The target was the ribosomal protein L7/L12 C-terminal domain-containing protein from Hymenobacter.

Target sequence: MEPTLKITFSGWKVGMRSLRFAQLLRHQAGLGLKEAWDIKTRVLDHVPVVLELPAPTAADLFAQATALGVICTLEANT

Starting minibinder sequence: MLERFLKELKEEASEEDVKFVIKVLDYFIEKGIKPLPDPKAQDKMIEKYVRKLKKENGVTSELALDLALLGAPVLLSQ

In silico complex, binder last:
């Protein structure tokens, strides 16, 4: 079983690239179009969203989401 | 929800990319394209139409493609 991490998206900084974030969710987390839109919208509204992903995927997503202006954290899955 | 998408689009995308996305949305309206109950089938249908329109209109922007893909399900959920 491949190790996983929990990534939490909790908010955003001014200048956040919201549609780019939705695109990132599609490409990196394998989410459908509506799912990615819904998650992006929740994060814009300051509703935290947690995803559990394989560790390399979560690490890449964390770095790229942070670069887009998303406030996110990465933690071990217990 | 379409209003929120269009606002975000106009804030983040070039005028040229916005024009393409609106053309895609207009095409969906004119053709009377309906949502599908299976999200994966709906995503595949959307991707097929948007890629066809991208090719037909000589659009080379991958960002424009991704933005149009995100907008279509928002329109269909209306």
């Amino acid at each position: 079983m491949e190790p996983t991490l929990k990534i939490t998206f909790s908010g955003w900084k001014v200048g956040m690239r919201s549609l780019r974030f939705a695109q990132l969710l599609r490409h990196q987390a394998g989410l459908g179009l509506k799912e990615a839109w819904d998650i992006k919208t929740r994060v814009l509204d300051h509703v935290p969203v947690v995803l559990e992903l394989p560790a390399p995927t979560a690490a890449d997503l964390f770095a790229q989401a942070t670069a887009l202006g998303v406030i996110c954290t990465l933690e071990a899955n217990t | 929800m379409l209003e929120r998408f269009l606002k975000e689009l106009k804030e983040e995308a070039s005028e040229e990319d916005v024009k393409f996305v609106i053309k895609v949305l207009d095409y969906f309206i004119e053709k009377g394209i309906k949502p599908l109950p299976d999200p994966k089938a709906q995503d595949k249908m959307i991707e097929k139409y948007v890629r066809k329109l991208k090719k037909e209109n000589g659009v080379t922007s991958e960002l424009a493609l991704d933005l149009a893909l995100l907008g279509a399900p928002v329109l269909l959920s209306q």

All target–binder structures here were modeled, and the binding outcomes drawn from them were predictions rather than measurements.

The first mutant carried L9H, in helix 1 of the binder, and was strongly disfavored by the calculation. Leu9 had rested against the target's Leu19, whereas the histidine version could not be placed on the target with confidence. A polar ring was probably a poor partner for that hydrophobic side chain. The starting design remained the parent sequence.

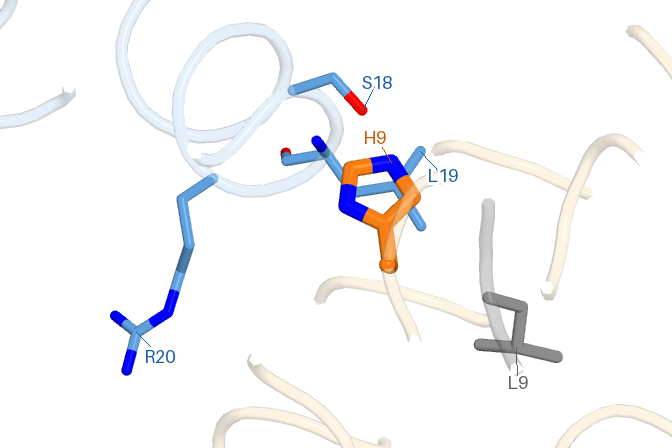
L9H laid onto the parent's pose, with the old side chain in gray, the new one in orange and target residues Ser18, Leu19 and Arg20 in blue. Only one of the repeated predictions is pictured each time, with dashes for its possible hydrogen bonds; some don't hold up in repeat predictions, and the text doesn't count them.

R4Q in helix 1 and V74F in helix 4 were together disfavored. The binder's Arg4 had formed a salt bridge with target Asp45 while lying near the like charge of target Lys40. Glutamine gave up both and only grazed target Trp37, which binder position 74 touched as either valine or phenylalanine. The lost salt bridge or the added bulk could have been responsible.

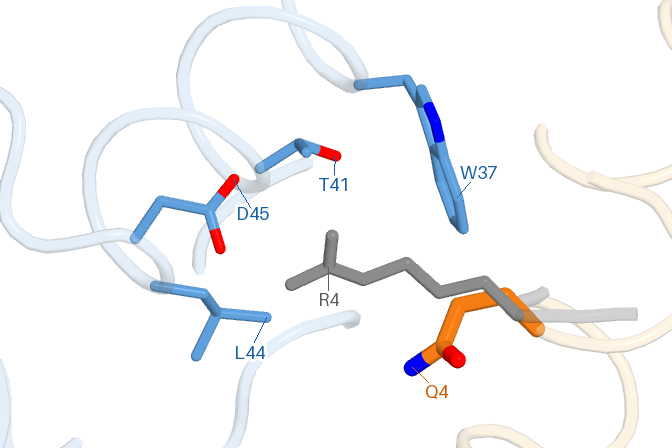
R4Q with target residues Trp37, Thr41, Leu44 and Asp45.

Combining F5R with E12T in helix 1 gave a heavily disfavored mutant with no reliable bound arrangement. Binder Phe5 had packed against the target's Leu19 and Trp37. Binder Glu12 had lain along target Arg17, Ser18 and Leu19, hydrogen bonding to the Ser18 side chain and the backbone of Ser18 and Leu19. Arginine brought charge to a hydrophobic contact and threonine lacked glutamate's reach and charge, so either swap could have done the damage.

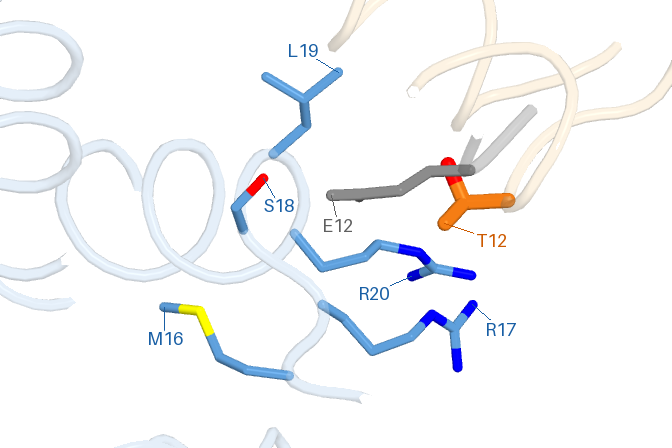
E12T laid onto the parent's pose, beside target residues Met16 through Arg20.

The helix 3 swaps D43S and I46D were also strongly disfavored as a pair. Both original residues had touched the target's Leu33, and Asp43 had also hydrogen bonded to its backbone. The mutant's placement was uncertain. Serine may have been too short to keep that bond, or the new aspartate ill suited to lying against a leucine.

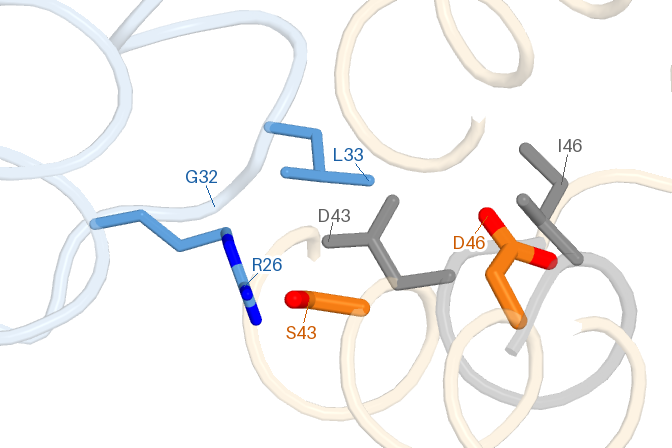
D43S and I46D near target residues Arg26, Gly32 and Leu33.

With L9V in helix 1 and L69Q in helix 4, the calculation disfavored the design by a wide margin. Val9 still met target Leu19, and Gln69 kept the contact with target Leu33 while hydrogen bonding to target Arg26. The binder's Glu47 and Leu70 gained contacts on that side too. However, binder Met1, Phe5 and Glu12 lost their packing on target Trp37, Leu19 and Ser18, respectively, which suggested that loosening around helix 1 outweighed the gains.

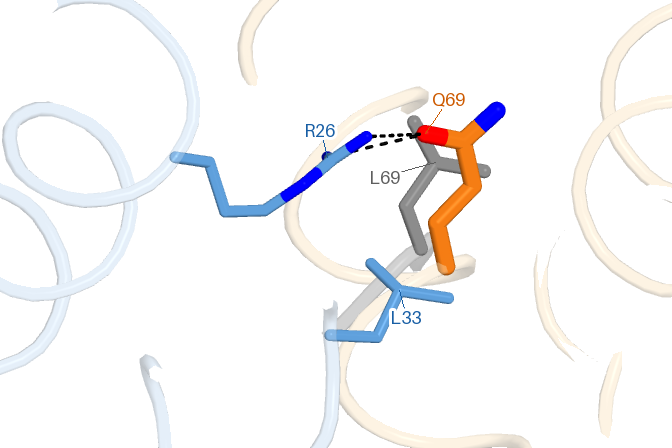
L69Q with target residues Arg26 and Leu33.

F5E, tried alone, was sharply disfavored. The binder's aromatic ring against target Leu19 and Trp37 was gone, and no trustworthy complex emerged. Burying a carboxylate against those side chains would likely have cost it much of its hydration for little return, even with the target's Lys40 nearby.

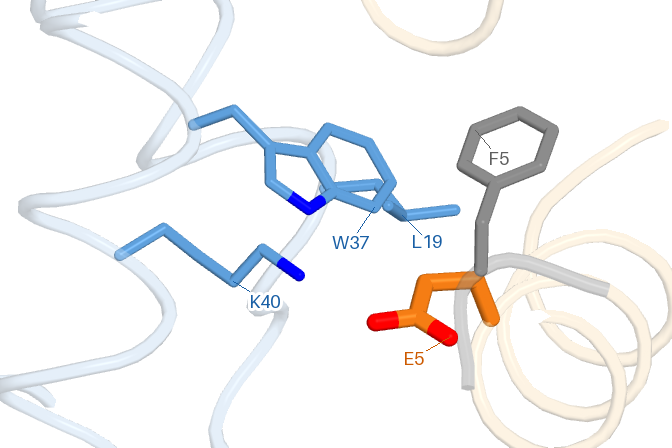
F5E among target residues Leu19, Trp37 and Lys40.

The next mutant joined F5V in helix 1 to L63H in helix 4, and the calculation strongly disfavored it. Its position on the target was unresolved. Valine kept binder position 5 hydrophobic but was perhaps too small to span target Leu19 and Trp37. Since binder Leu63 had leaned on target Arg20, the histidine may also have contributed.

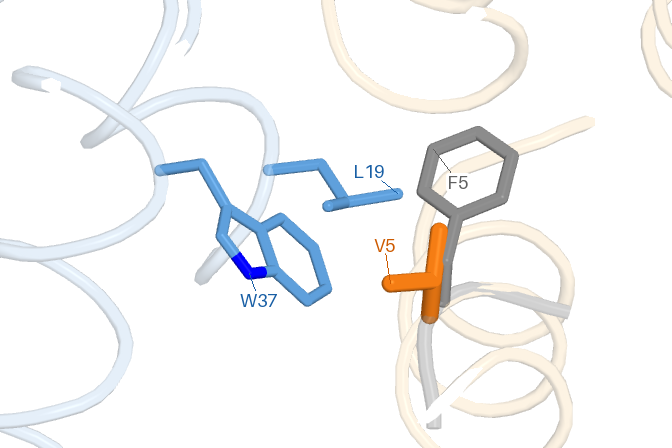
F5V laid onto the parent's pose, with target residues Leu19 and Trp37.

On its own, E12R was heavily disfavored, and again the binder found no dependable placement. Glutamate had been well suited to accept hydrogen bonds from the backbone amides of the target's Ser18 and Leu19. An arginine side chain could not fill that role, and its charge was plausibly repelled by target Arg17 and Arg20.

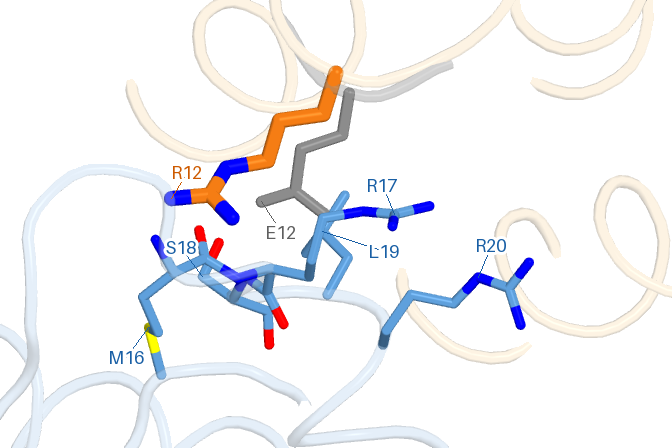
E12R laid onto the parent's pose, alongside target residues Met16 through Arg20.

L69M in helix 4 was favored by the calculation, and this mutant became the parent sequence. Methionine lay against the target's Leu33 just as leucine had, so the contacts alone did not explain the gain. Its longer, unbranched side chain may have settled more comfortably on that surface.

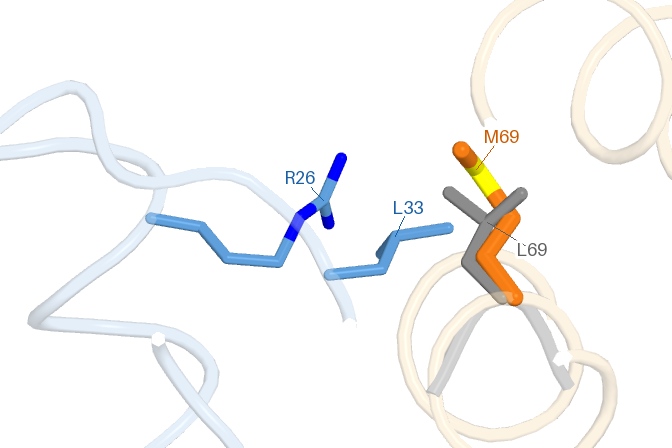
L69M beside target residues Arg26 and Leu33.

M69P and P73F, both in helix 4, were favored together and carried forward. Pro69 still touched target Leu33. Where binder Pro73 had reached only Leu33, phenylalanine also covered the target's Lys34 and Trp37. Binder Glu12 gained hydrogen bonding with target Arg20, and the salt bridge to target Arg26 passed from binder Asp66 to Glu47. The broader aromatic packing was a plausible cause, although this mutant could not separate the swaps.

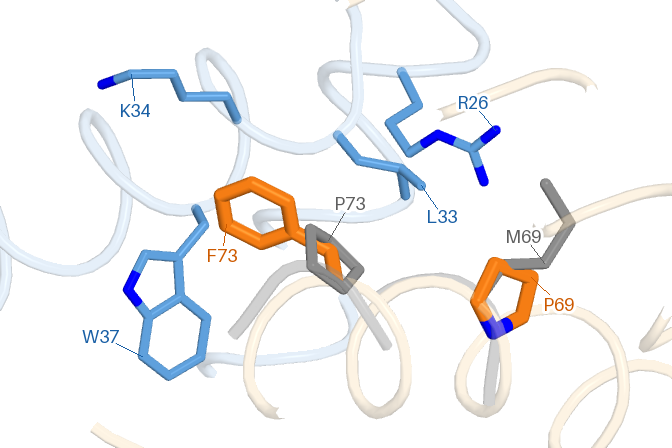
P73F and M69P with target residues Arg26, Leu33, Lys34 and Trp37.

P69M put methionine back, and the calculation favored it, giving a parent sequence with Met69 and Phe73. Contact with target Leu33 persisted, binder Asp66 took back the salt bridge to target Arg26 from Glu47, and the backbone of binder Glu12 lost its hydrogen bond to target Arg20. Methionine probably suited the helix better than proline, which lacks an amide hydrogen. This design differed from the earlier L69M mutant only by P73F, so that swap was beneficial in its own right.

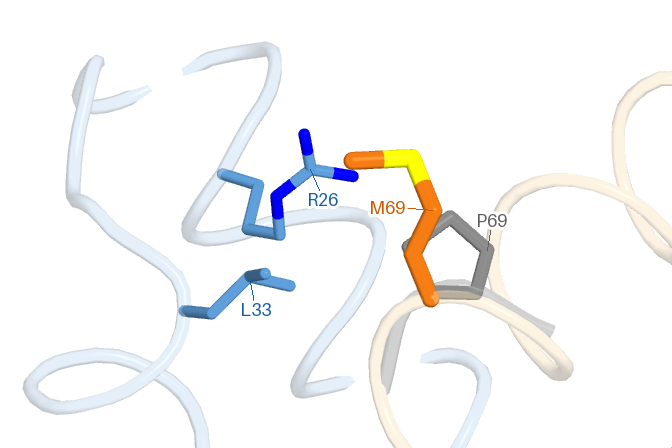
P69M next to target residues Arg26 and Leu33.

A mutant bearing E8Q in helix 1 and L70V in helix 4 was strongly disfavored. Gln8 stayed against target Leu19, but lost glutamate's hydrogen bond to target Ser18 and traded its salt bridge with target Lys40 for a hydrogen bond. Val70 touched target Trp37 in place of Ala22 and Leu33, and binder Glu12 no longer packed against target Leu19. Weaker charge pairing and poorer hydrophobic filling were both possible causes.

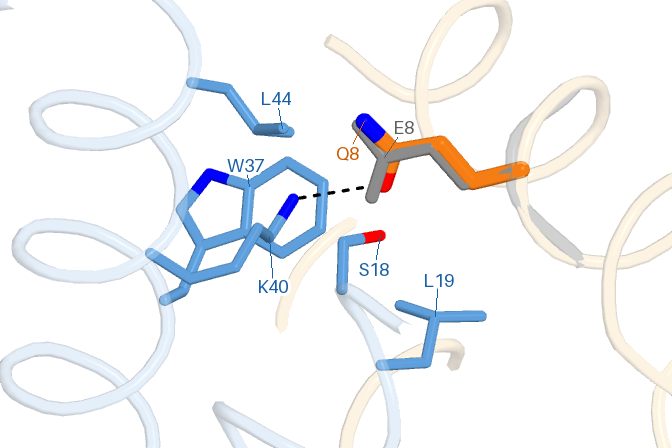
E8Q with target residues Ser18, Leu19, Trp37, Lys40 and Leu44.

M69D was disfavored relative to the parent sequence. Asp69 kept touching target Leu33 and formed a salt bridge with target Arg26, as did binder Glu47, while binder Leu70 reached target Trp37. The added contacts did not make a better design, perhaps because a charge beside Leu33 was costly to bury or because aspartate supported the helix less well.

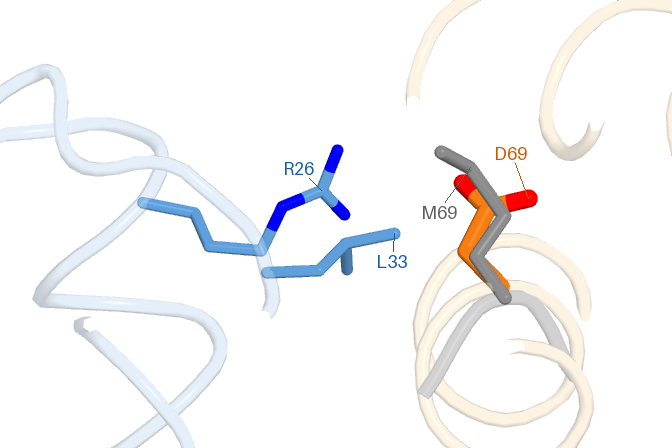
M69D near target residues Arg26 and Leu33.

Pairing D66N with L70R in helix 4 produced a strongly disfavored mutant that could not be reliably positioned on the target. Binder Asp66 had hydrogen bonded to target Gln23 and His27 and formed a salt bridge with target Arg26, while binder Leu70 had sat against target Ala22 and Leu33. Asparagine removed the charge needed for that bridge, and arginine put a positive charge into a nonpolar contact near Arg26. Either swap, or both, could have accounted for the result.

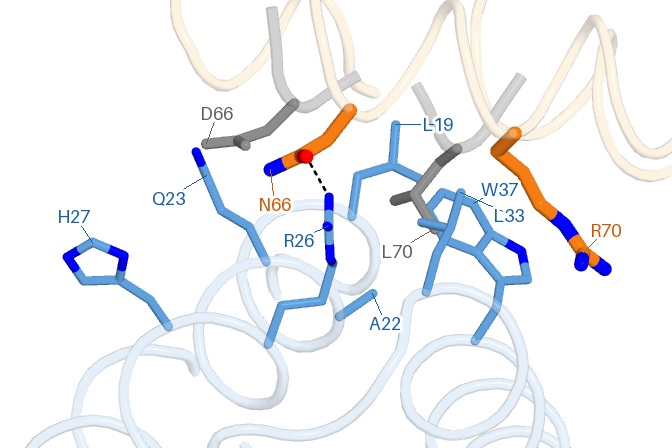
D66N and L70R among target residues Ala22, Gln23, Arg26, His27 and Leu33.

R51K in helix 3 made essentially no difference to the calculation, and the swap was not kept. Neither arginine nor lysine made lasting contact with the target, and the charge was conserved. Binder Leu70 shifted its packing from target Leu33 to Trp37 with no evident consequence.

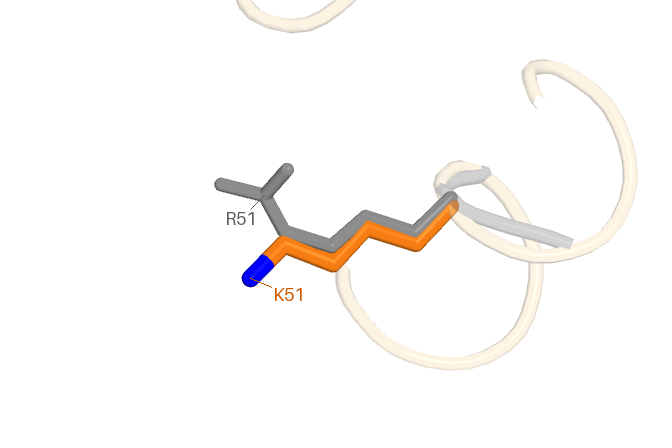
R51K, with no target residue close enough to be drawn.

Trimming the binder's Phe5 with F5A was heavily disfavored. Alanine still touched target Trp37 but no longer reached Leu19, and binder Glu8 lost its hydrogen bond to target Ser18. As no charge had been introduced, the result suggested that this position needed bulk as well as hydrophobicity, consistent with the arginine, glutamate and valine mutants.

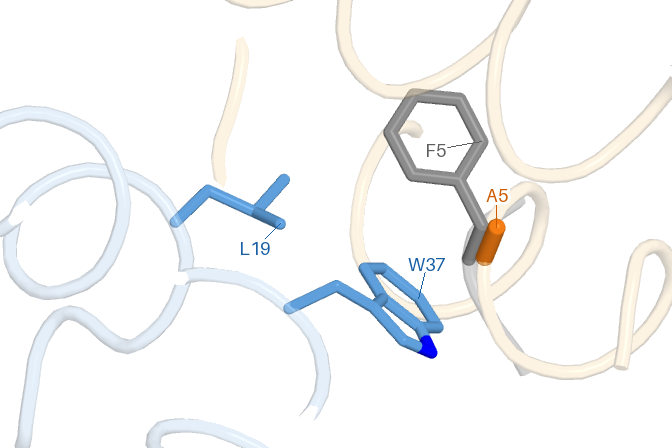
F5A beside target residues Leu19 and Trp37.

L9Y placed an aromatic ring in helix 1, and the calculation disfavored it by a large margin. Tyrosine still packed against the target's Leu19, so the contacts offered no clear explanation. Taken with the histidine and valine mutants, it pointed to a site that required something close to leucine's size, shape and nonpolar character.

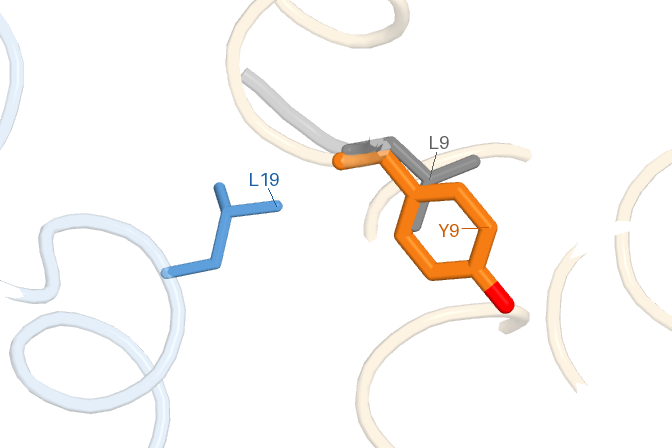
L9Y with target residue Leu19.

F73Y in helix 4 came out about level with the parent sequence, which kept its phenylalanine. Tyrosine covered the same target residues, Leu33, Lys34 and Trp37, while binder Leu70 exchanged target Leu33 for Trp37. The ring appeared to supply the useful packing, with the hydroxyl making little difference.

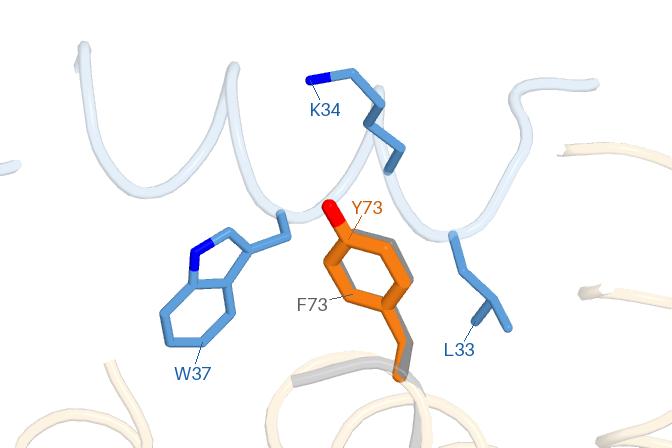
F73Y among target residues Leu33, Lys34 and Trp37.

L67M, also in helix 4, was neither clearly favored nor disfavored and was not carried forward. Methionine preserved the contact with target Leu19. Binder Glu12 lost its packing on target Ser18, and binder Leu70 again moved from target Leu33 to Trp37. A hydrophobic side chain of similar size seemed to serve about equally well here.

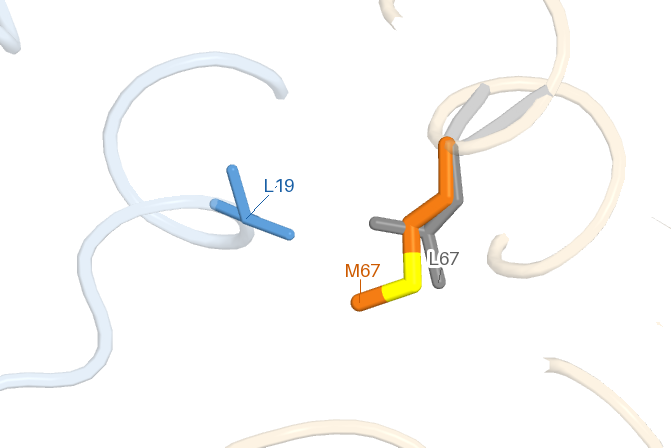
L67M with target residue Leu19.

The best design overall differed from the starting minibinder by L69M and P73F. The calculation strongly favored it over the start, and its interface was modeled with confidence.

Final minibinder sequence: MLERFLKELKEEASEEDVKFVIKVLDYFIEKGIKPLPDPKAQDKMIEKYVRKLKKENGVTSELALDLAMLGAFVLLSQ

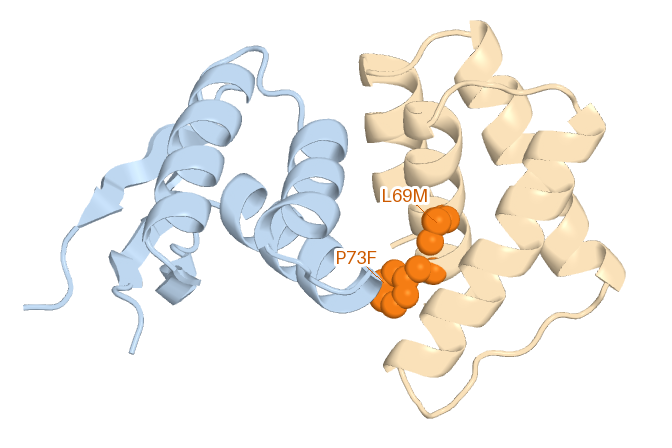
The whole final complex, with the target in pale blue, the binder in pale orange and the changed side chains, Met69 and Phe73, as orange spheres.

Taken together, the predictions favored a binder that covered the target's Leu19, Leu33 and Trp37 with well-fitted hydrophobic side chains. In binder helix 1, that meant a bulky phenylalanine at position 5, spanning target Leu19 and Trp37, and leucine at position 9. In helix 4, it meant methionine at position 69 against target Leu33, and either phenylalanine or tyrosine at position 73, reaching across to target Lys34 and Trp37. Binder position 67 accepted leucine or methionine. Among the polar contacts, the clearest preference was for glutamate at binder position 12, accepting hydrogen bonds from the target backbone at Ser18 and Leu19. The predictions also supported keeping the binder's charged Arg4, Glu8, Asp43 and Asp66 and its nonpolar Ile46, Leu63, Leu70 and Val74, although these were changed only in double swaps and their individual importance remained uncertain.

The changes to avoid, according to the calculation, were small or charged side chains at binder position 5, polar aromatic rings at position 9 and a positive charge at position 12. At position 69, proline and aspartate both fared worse than methionine, even though aspartate added a salt bridge to the target.